Researcher: The target is a secretion system C-terminal sorting domain-containing protein from Chitinophagaceae: MSTSTLTEDRSQKRVQRITVYPNLVTQKKFWLQLYNVEQCVFTVQLYSLAGQQVFKHFLYHADFYSNHTILLPNHLPRGIYKVAVRYGDNHYVQPIVID

The starting antibody Fv, numbered sequentially along each chain, is: VH: EVQLVQSGAEVKKPGESLKISCKGSGYDVDTLVIGWVRQMPGKGLEWMGMIYLGNSDIRYSPSFQGQVTISADKSITTAYLQWSSLKASDTAMYYCARMIFAAERVEKAPWGQGTLVTVSS VL: DIVMTQTPLSSPVTLGQPASISCRSSQSLVTSSGNQALSWLQQRPGQPPRLLIYKASNRASGVPDRFSGSGAGTDFTLKISRVEAEDVGVYYCMQTFQTPRTFGGGTKVEIK

Modeller: Every structure and outcome here comes from computation, not from measurement.

Researcher: Is predicted binding lower or higher after changing heavy-chain valine 33 to threonine, phenylalanine 101 to tyrosine and glutamate 104 to aspartate?

Modeller: Much lower. Heavy-chain Phe101 originally rests against target Gln39, Cys40 and Tyr60. An added hydroxyl may fit poorly there, but the variant has no reliable pose to reveal the cause.

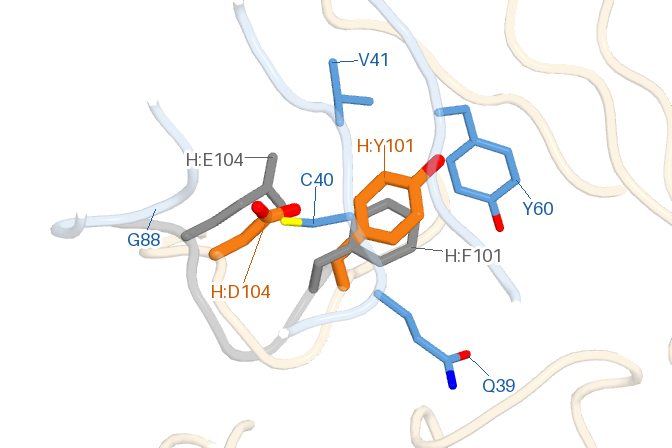
Heavy-chain phenylalanine 101 to tyrosine and glutamate 104 to aspartate near target Gln39, Tyr60 and Gly88, with old side chains gray, new ones orange and target residues blue. Each close-up shows one of several predicted models, with close polar atoms joined by dashes; only those that persist from model to model count as bonds in the text.

Researcher: Any binding penalty from heavy-chain tyrosine 52 to aspartate with light-chain serine 33 to lysine?

Modeller: Yes, a large predicted penalty, and no dependable pose. Charges replace both a ring lying against target Val41 and Tyr60 and a small hydrogen-bond partner of target Glu38. Either could be responsible.

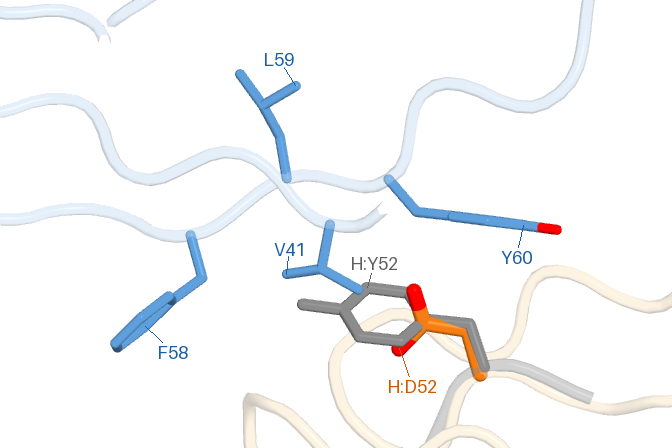
Heavy-chain tyrosine 52 to aspartate, overlaid on the earlier pose, near target Val41 and Tyr60.

Researcher: Take heavy-chain tyrosine 52 to phenylalanine, asparagine 55 to glutamate, aspartate 57 to valine and alanine 103 to serine. Is the effect on affinity positive, negative or null?

Modeller: Positive, as modelled, making this the best design so far. Heavy-chain Phe52 keeps target Val41 and Tyr60 and adds Phe58 and Leu59, a hydrophobic patch that plausibly suits a plain ring. Heavy-chain position 55, previously unengaged, now hydrogen-bonds to target His57 and touches Leu59. No single replacement can be credited.

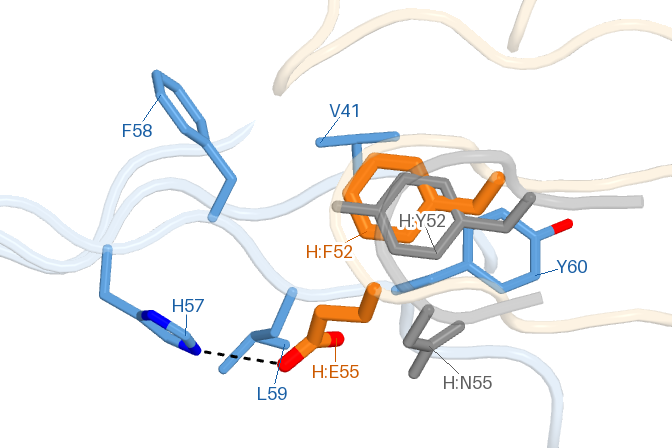
Heavy-chain tyrosine 52 to phenylalanine and asparagine 55 to glutamate beside target His57 through Tyr60.

Researcher: Is binding better after heavy-chain aspartate 30 to glutamate, threonine 31 to leucine and serine 103 to glycine, plus light-chain phenylalanine 97 to leucine?

Modeller: No, it's predicted to be far worse. Heavy-chain positions 30 and 31 still meet target Phe58, but position 103 loses its packing against target Glu38. Glycine may also loosen the loop.

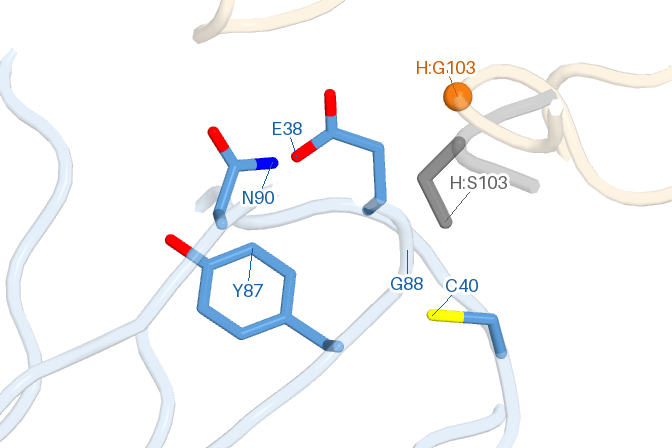
Heavy-chain serine 103 to glycine near target Glu38 and Gly88.

Researcher: What do just heavy-chain aspartate 30 to glutamate and light-chain phenylalanine 97 to leucine do?

Modeller: They leave predicted binding essentially unchanged and aren't kept. The first position still meets target Phe58, and the second still grazes target Gln39. This implicates heavy-chain Leu31, Gly103 or both in the previous loss.

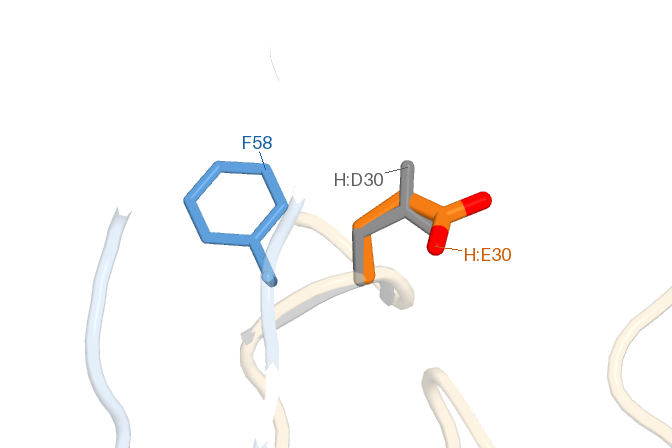
Heavy-chain aspartate 30 to glutamate beside target Phe58, with the old binder overlaid on the new pose.

Researcher: Which way does binding move with heavy-chain aspartate 30 to glutamate, plus light-chain serine 32 to asparagine and glutamine 36 to asparagine?

Modeller: Upward in the prediction, and all three carry forward. Light-chain position 32, only loosely engaged before, now contacts target Arg17 and Val37 and hydrogen-bonds to Tyr87 and the Glu38 backbone. That may outweigh the bonds to Glu38 lost by light-chain Thr31 and Ser33. Light-chain position 36 makes no lasting contact either way.

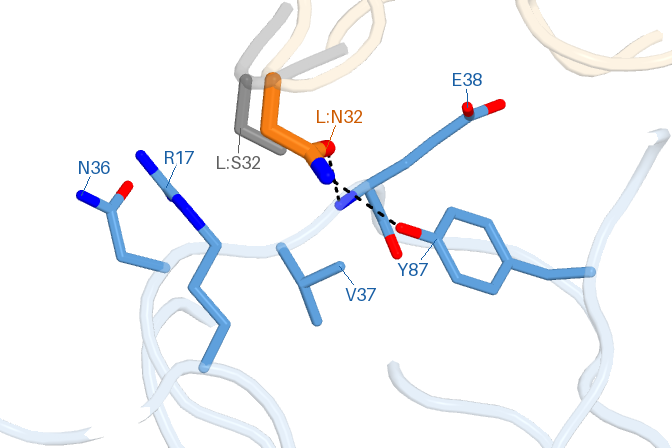
Light-chain serine 32 to asparagine among target Arg17, Val37, Glu38 and Tyr87.

Researcher: Is binding lower or higher after heavy-chain threonine 31 to isoleucine and light-chain phenylalanine 97 to leucine?

Modeller: Predicted lower than for the best design so far. Heavy-chain Ile31 adds target Val41 to its Phe58 contact, but light-chain Asn32 trades target Arg17, Val37 and the Glu38 backbone for the Asn36 backbone. The local gain may not cover that distant loss.

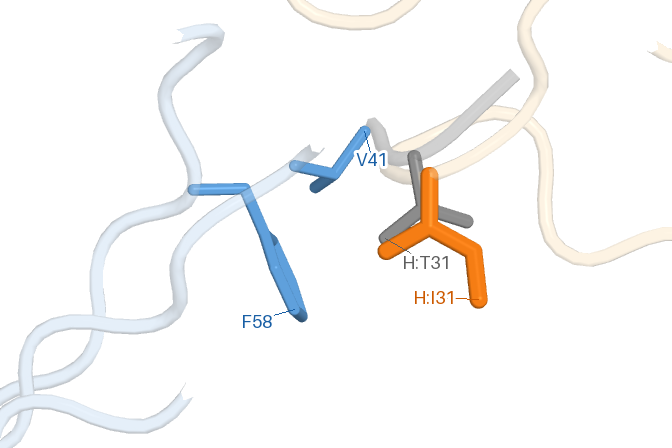
Heavy-chain threonine 31 to isoleucine beside target Val41 and Phe58.

Researcher: Any penalty from light-chain asparagine 32 to serine and proline 100 to leucine?

Modeller: None; it's a predicted bonus, and both are kept. Light-chain Ser32 retains target Val37 and the Glu38 backbone, exchanging Arg17 and Tyr87 for Gln16. Light-chain position 100 makes no steady contact, but neighbouring Thr99 gains hydrogen bonds to target Gln39 and Tyr60. Removing proline's backbone constraint may let that loop settle.

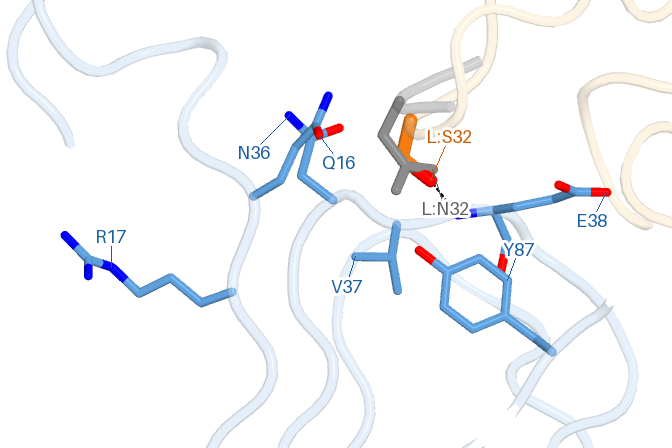
Light-chain asparagine 32 to serine near target Gln16, Val37 and Glu38.

Researcher: Is the effect of heavy-chain methionine 99 to phenylalanine with light-chain threonine 99 to tryptophan positive, negative or null?

Modeller: Strongly negative for computed affinity. Light-chain Thr99 hydrogen-bonds to target Gln39, Tyr60 and the Ala62 backbone, whereas bulky tryptophan merely leans on Ala62. That seems the likelier cause, since heavy-chain position 99 only brushes target Tyr60 either way.

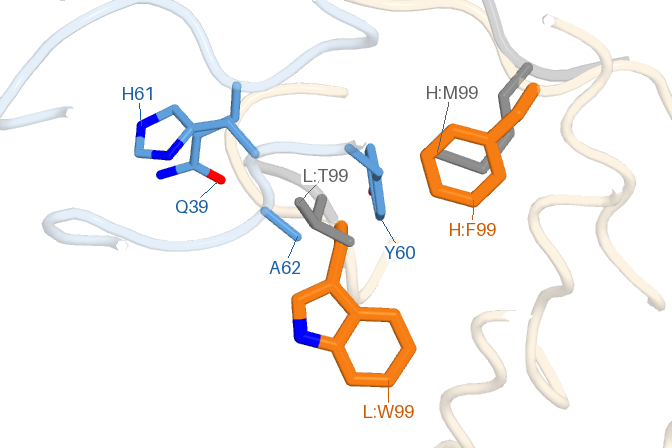
Light-chain threonine 99 to tryptophan and heavy-chain methionine 99 to phenylalanine near target Gln39, Tyr60 and Ala62.

Researcher: Is binding better after heavy-chain valine 57 to threonine and serine 103 to isoleucine, plus light-chain serine 33 to threonine and threonine 99 to isoleucine?

Modeller: No, far worse as modelled, with no trustworthy pose. The isoleucines remove hydroxyls where heavy-chain Ser103 bonds to target Glu38 and light-chain Thr99 to target Gln39 and Tyr60, which could explain it.

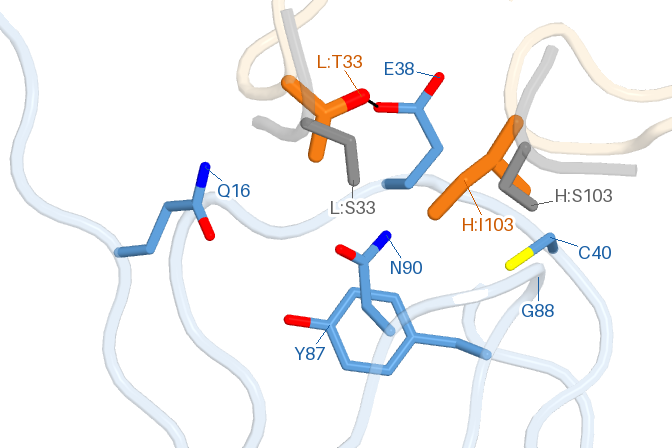
Heavy-chain serine 103 to isoleucine and light-chain serine 33 to threonine near target Glu38 and Asn90.

Researcher: Explain what light-chain serine 33 to glycine and threonine 99 to lysine do.

Modeller: They severely impair predicted binding. Lysine forms a salt bridge with target Asp63 but gives up the bonds to Gln39 and Tyr60, while glycine loses the bond to target Asn90. One charge pair apparently can't replace that network.

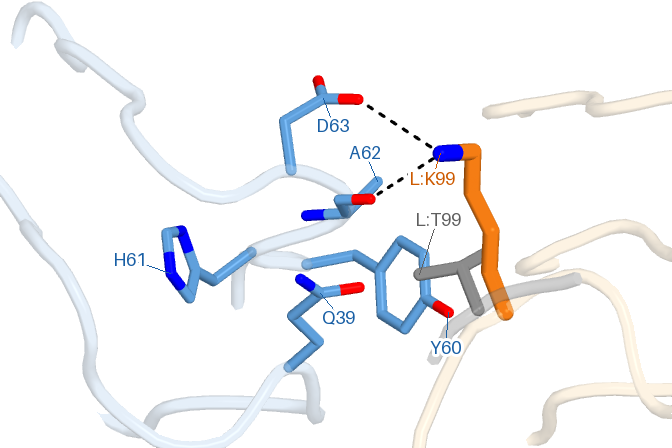
Light-chain threonine 99 to lysine near target Gln39, Tyr60 and Asp63.

Researcher: Where does binding move with heavy-chain glutamate 30 to valine, arginine 59 to asparagine and serine 103 to tryptophan, plus light-chain serine 33 to methionine?

Modeller: Sharply downward in the prediction. Heavy-chain position 59 loses its salt bridge to target Asp63, and the serines' hydrogen bonds to target Glu38 and Asn90 disappear. Tryptophan and methionine add packing around target Gly88, seemingly a poor exchange.

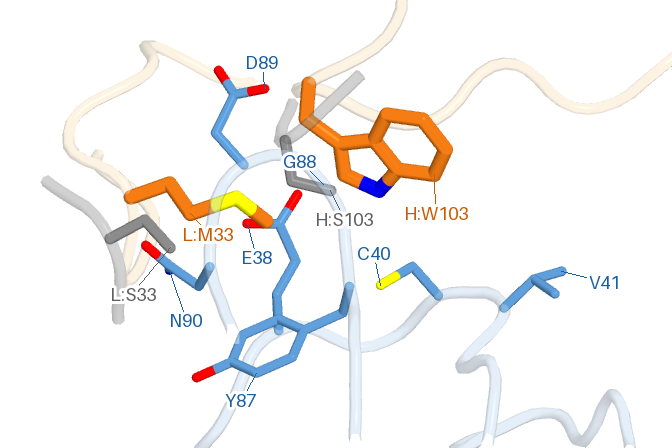
Heavy-chain serine 103 to tryptophan and light-chain serine 33 to methionine near target Glu38, Gly88 and Asn90.

Researcher: Is binding lower or higher after heavy-chain threonine 31 to isoleucine, phenylalanine 52 to leucine and arginine 59 to tyrosine, plus light-chain serine 33 to alanine?

Modeller: Much lower, as computed. Leucine only skims the patch phenylalanine covers, tyrosine loses the salt bridge to target Asp63, and alanine loses the bond to target Asn90. Heavy-chain Glu55 also releases target His57 and Leu59. Each loss may contribute.

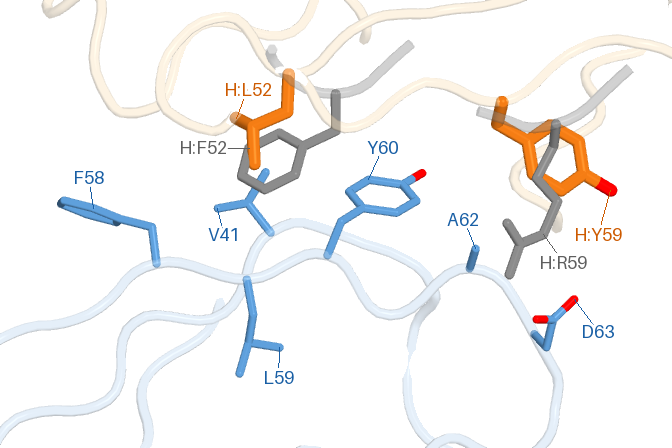
Heavy-chain phenylalanine 52 to leucine and arginine 59 to tyrosine near target Val41, Tyr60 and Asp63.

Researcher: Any penalty from heavy-chain glutamate 55 to lysine and serine 103 to arginine, plus light-chain threonine 31 to lysine and phenylalanine 97 to leucine?

Modeller: Yes, a predicted penalty. Light-chain lysines gain salt bridges to target Glu38 and Asp89, but heavy-chain positions 102 and 103 stop hydrogen-bonding to Glu38, and heavy-chain position 55 loses its bond to target His57. Matching the target's negative charges appears insufficient.

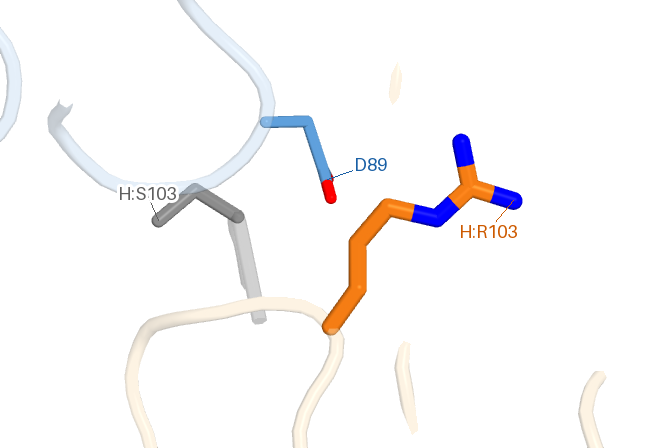
Heavy-chain serine 103 to arginine beside target Asp89, with the old binder overlaid on the new pose.

Researcher: Take heavy-chain methionine 50 to phenylalanine, phenylalanine 101 to glycine, alanine 102 to valine and serine 103 to leucine. Positive, negative or null?

Modeller: Strongly negative for predicted affinity. Glycine abandons the ring's contacts with target Gln39, Cys40 and Tyr60. Valine and leucine touch target Glu38 without the earlier hydrogen bonds, probably a poor setting for a carboxylate. Heavy-chain position 50 still meets target Tyr60.

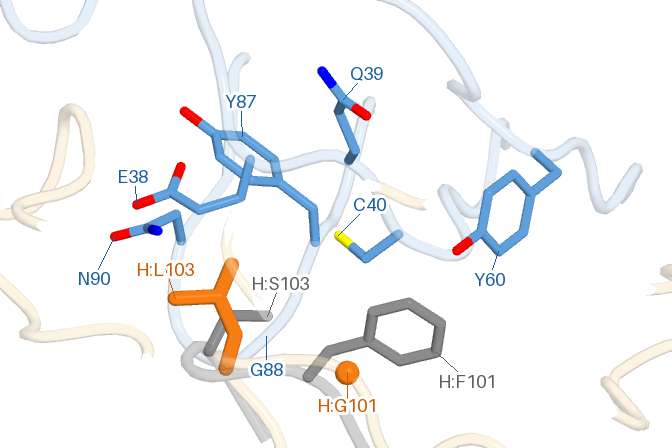
Heavy-chain serine 103 to leucine and phenylalanine 101 to glycine near target Glu38, Cys40 and Tyr60.

Researcher: Is binding better after heavy-chain arginine 59 to phenylalanine and serine 103 to alanine, plus light-chain serine 32 to glycine?

Modeller: No, it's expected to be far worse. The salt bridge to target Asp63 goes, alanine bonds to target Glu38 only through its backbone, and glycine loses its hold on target Gln16, Val37 and Glu38. New contacts from light-chain Thr31 and Ser33 apparently don't compensate.

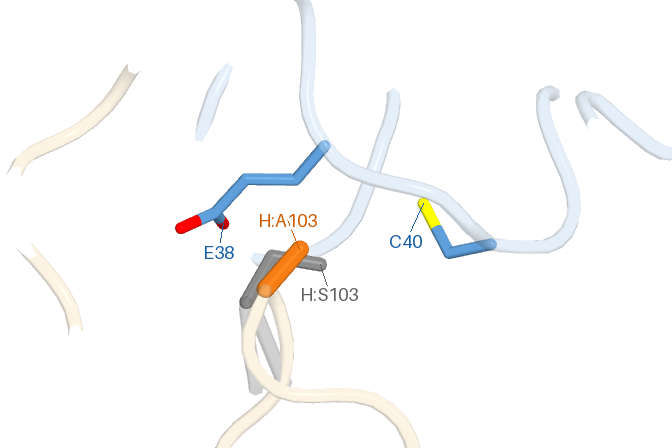
Heavy-chain serine 103 to alanine near target Glu38 and Cys40, with the old binder overlaid on the new pose.

Researcher: What do heavy-chain aspartate 28 to lysine and phenylalanine 52 to methionine do?

Modeller: They impair predicted binding. Methionine reaches the same four target residues as phenylalanine, and lysine loses only a faint contact with target Phe58, so the contacts don't clearly explain it.

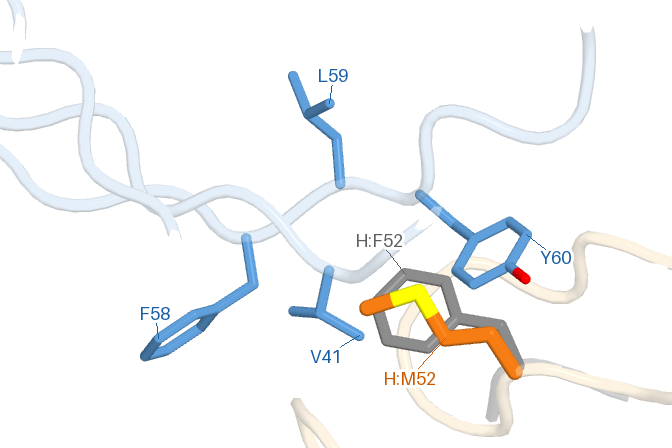
Heavy-chain phenylalanine 52 to methionine against target Val41, Phe58, Leu59 and Tyr60.

Researcher: Which design is best overall?

Modeller: The one from step eight, predicted to bind far better than the start. It carries heavy-chain Glu30, Phe52, Glu55, Val57 and Ser103, with light-chain Asn36 and Leu100: VH: EVQLVQSGAEVKKPGESLKISCKGSGYDVETLVIGWVRQMPGKGLEWMGMIFLGESVIRYSPSFQGQVTISADKSITTAYLQWSSLKASDTAMYYCARMIFASERVEKAPWGQGTLVTVSS VL: DIVMTQTPLSSPVTLGQPASISCRSSQSLVTSSGNNALSWLQQRPGQPPRLLIYKASNRASGVPDRFSGSGAGTDFTLKISRVEAEDVGVYYCMQTFQTLRTFGGGTKVEIK

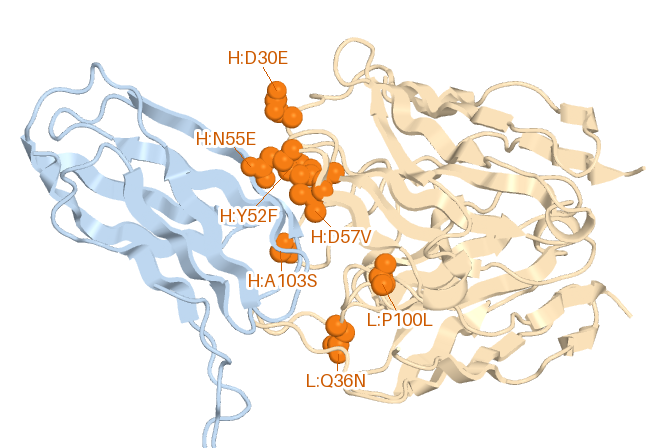
The final complex, with the target pale blue, the binder pale orange and side chains that differ from the start as orange spheres.

Researcher: What does this target want from a binder?

Modeller: The predictions favor aromatic rings at heavy-chain positions 52 and 101, covering the target's hydrophobic strand surface around Cys40, Val41 and Phe58 through Tyr60. Beside them, they favor heavy-chain Glu55 bonding to target His57 and heavy-chain Arg59 pairing with target Asp63.

Against the target's polar loops, they favor small hydrogen-bonding residues: heavy-chain Ser103, the heavy-chain Ala102 backbone and light-chain Ser32 for target Glu38, light-chain Ser33 for target Asn90, and light-chain Thr99 for target Gln39 and nearby Tyr60, perhaps helped by light-chain Leu100.

They disfavor enlarging those small residues, stripping their hydroxyls, removing the rings, or trading hydrogen-bond networks for new salt bridges. Because the replacements come in groups, each single-position preference remains an inference.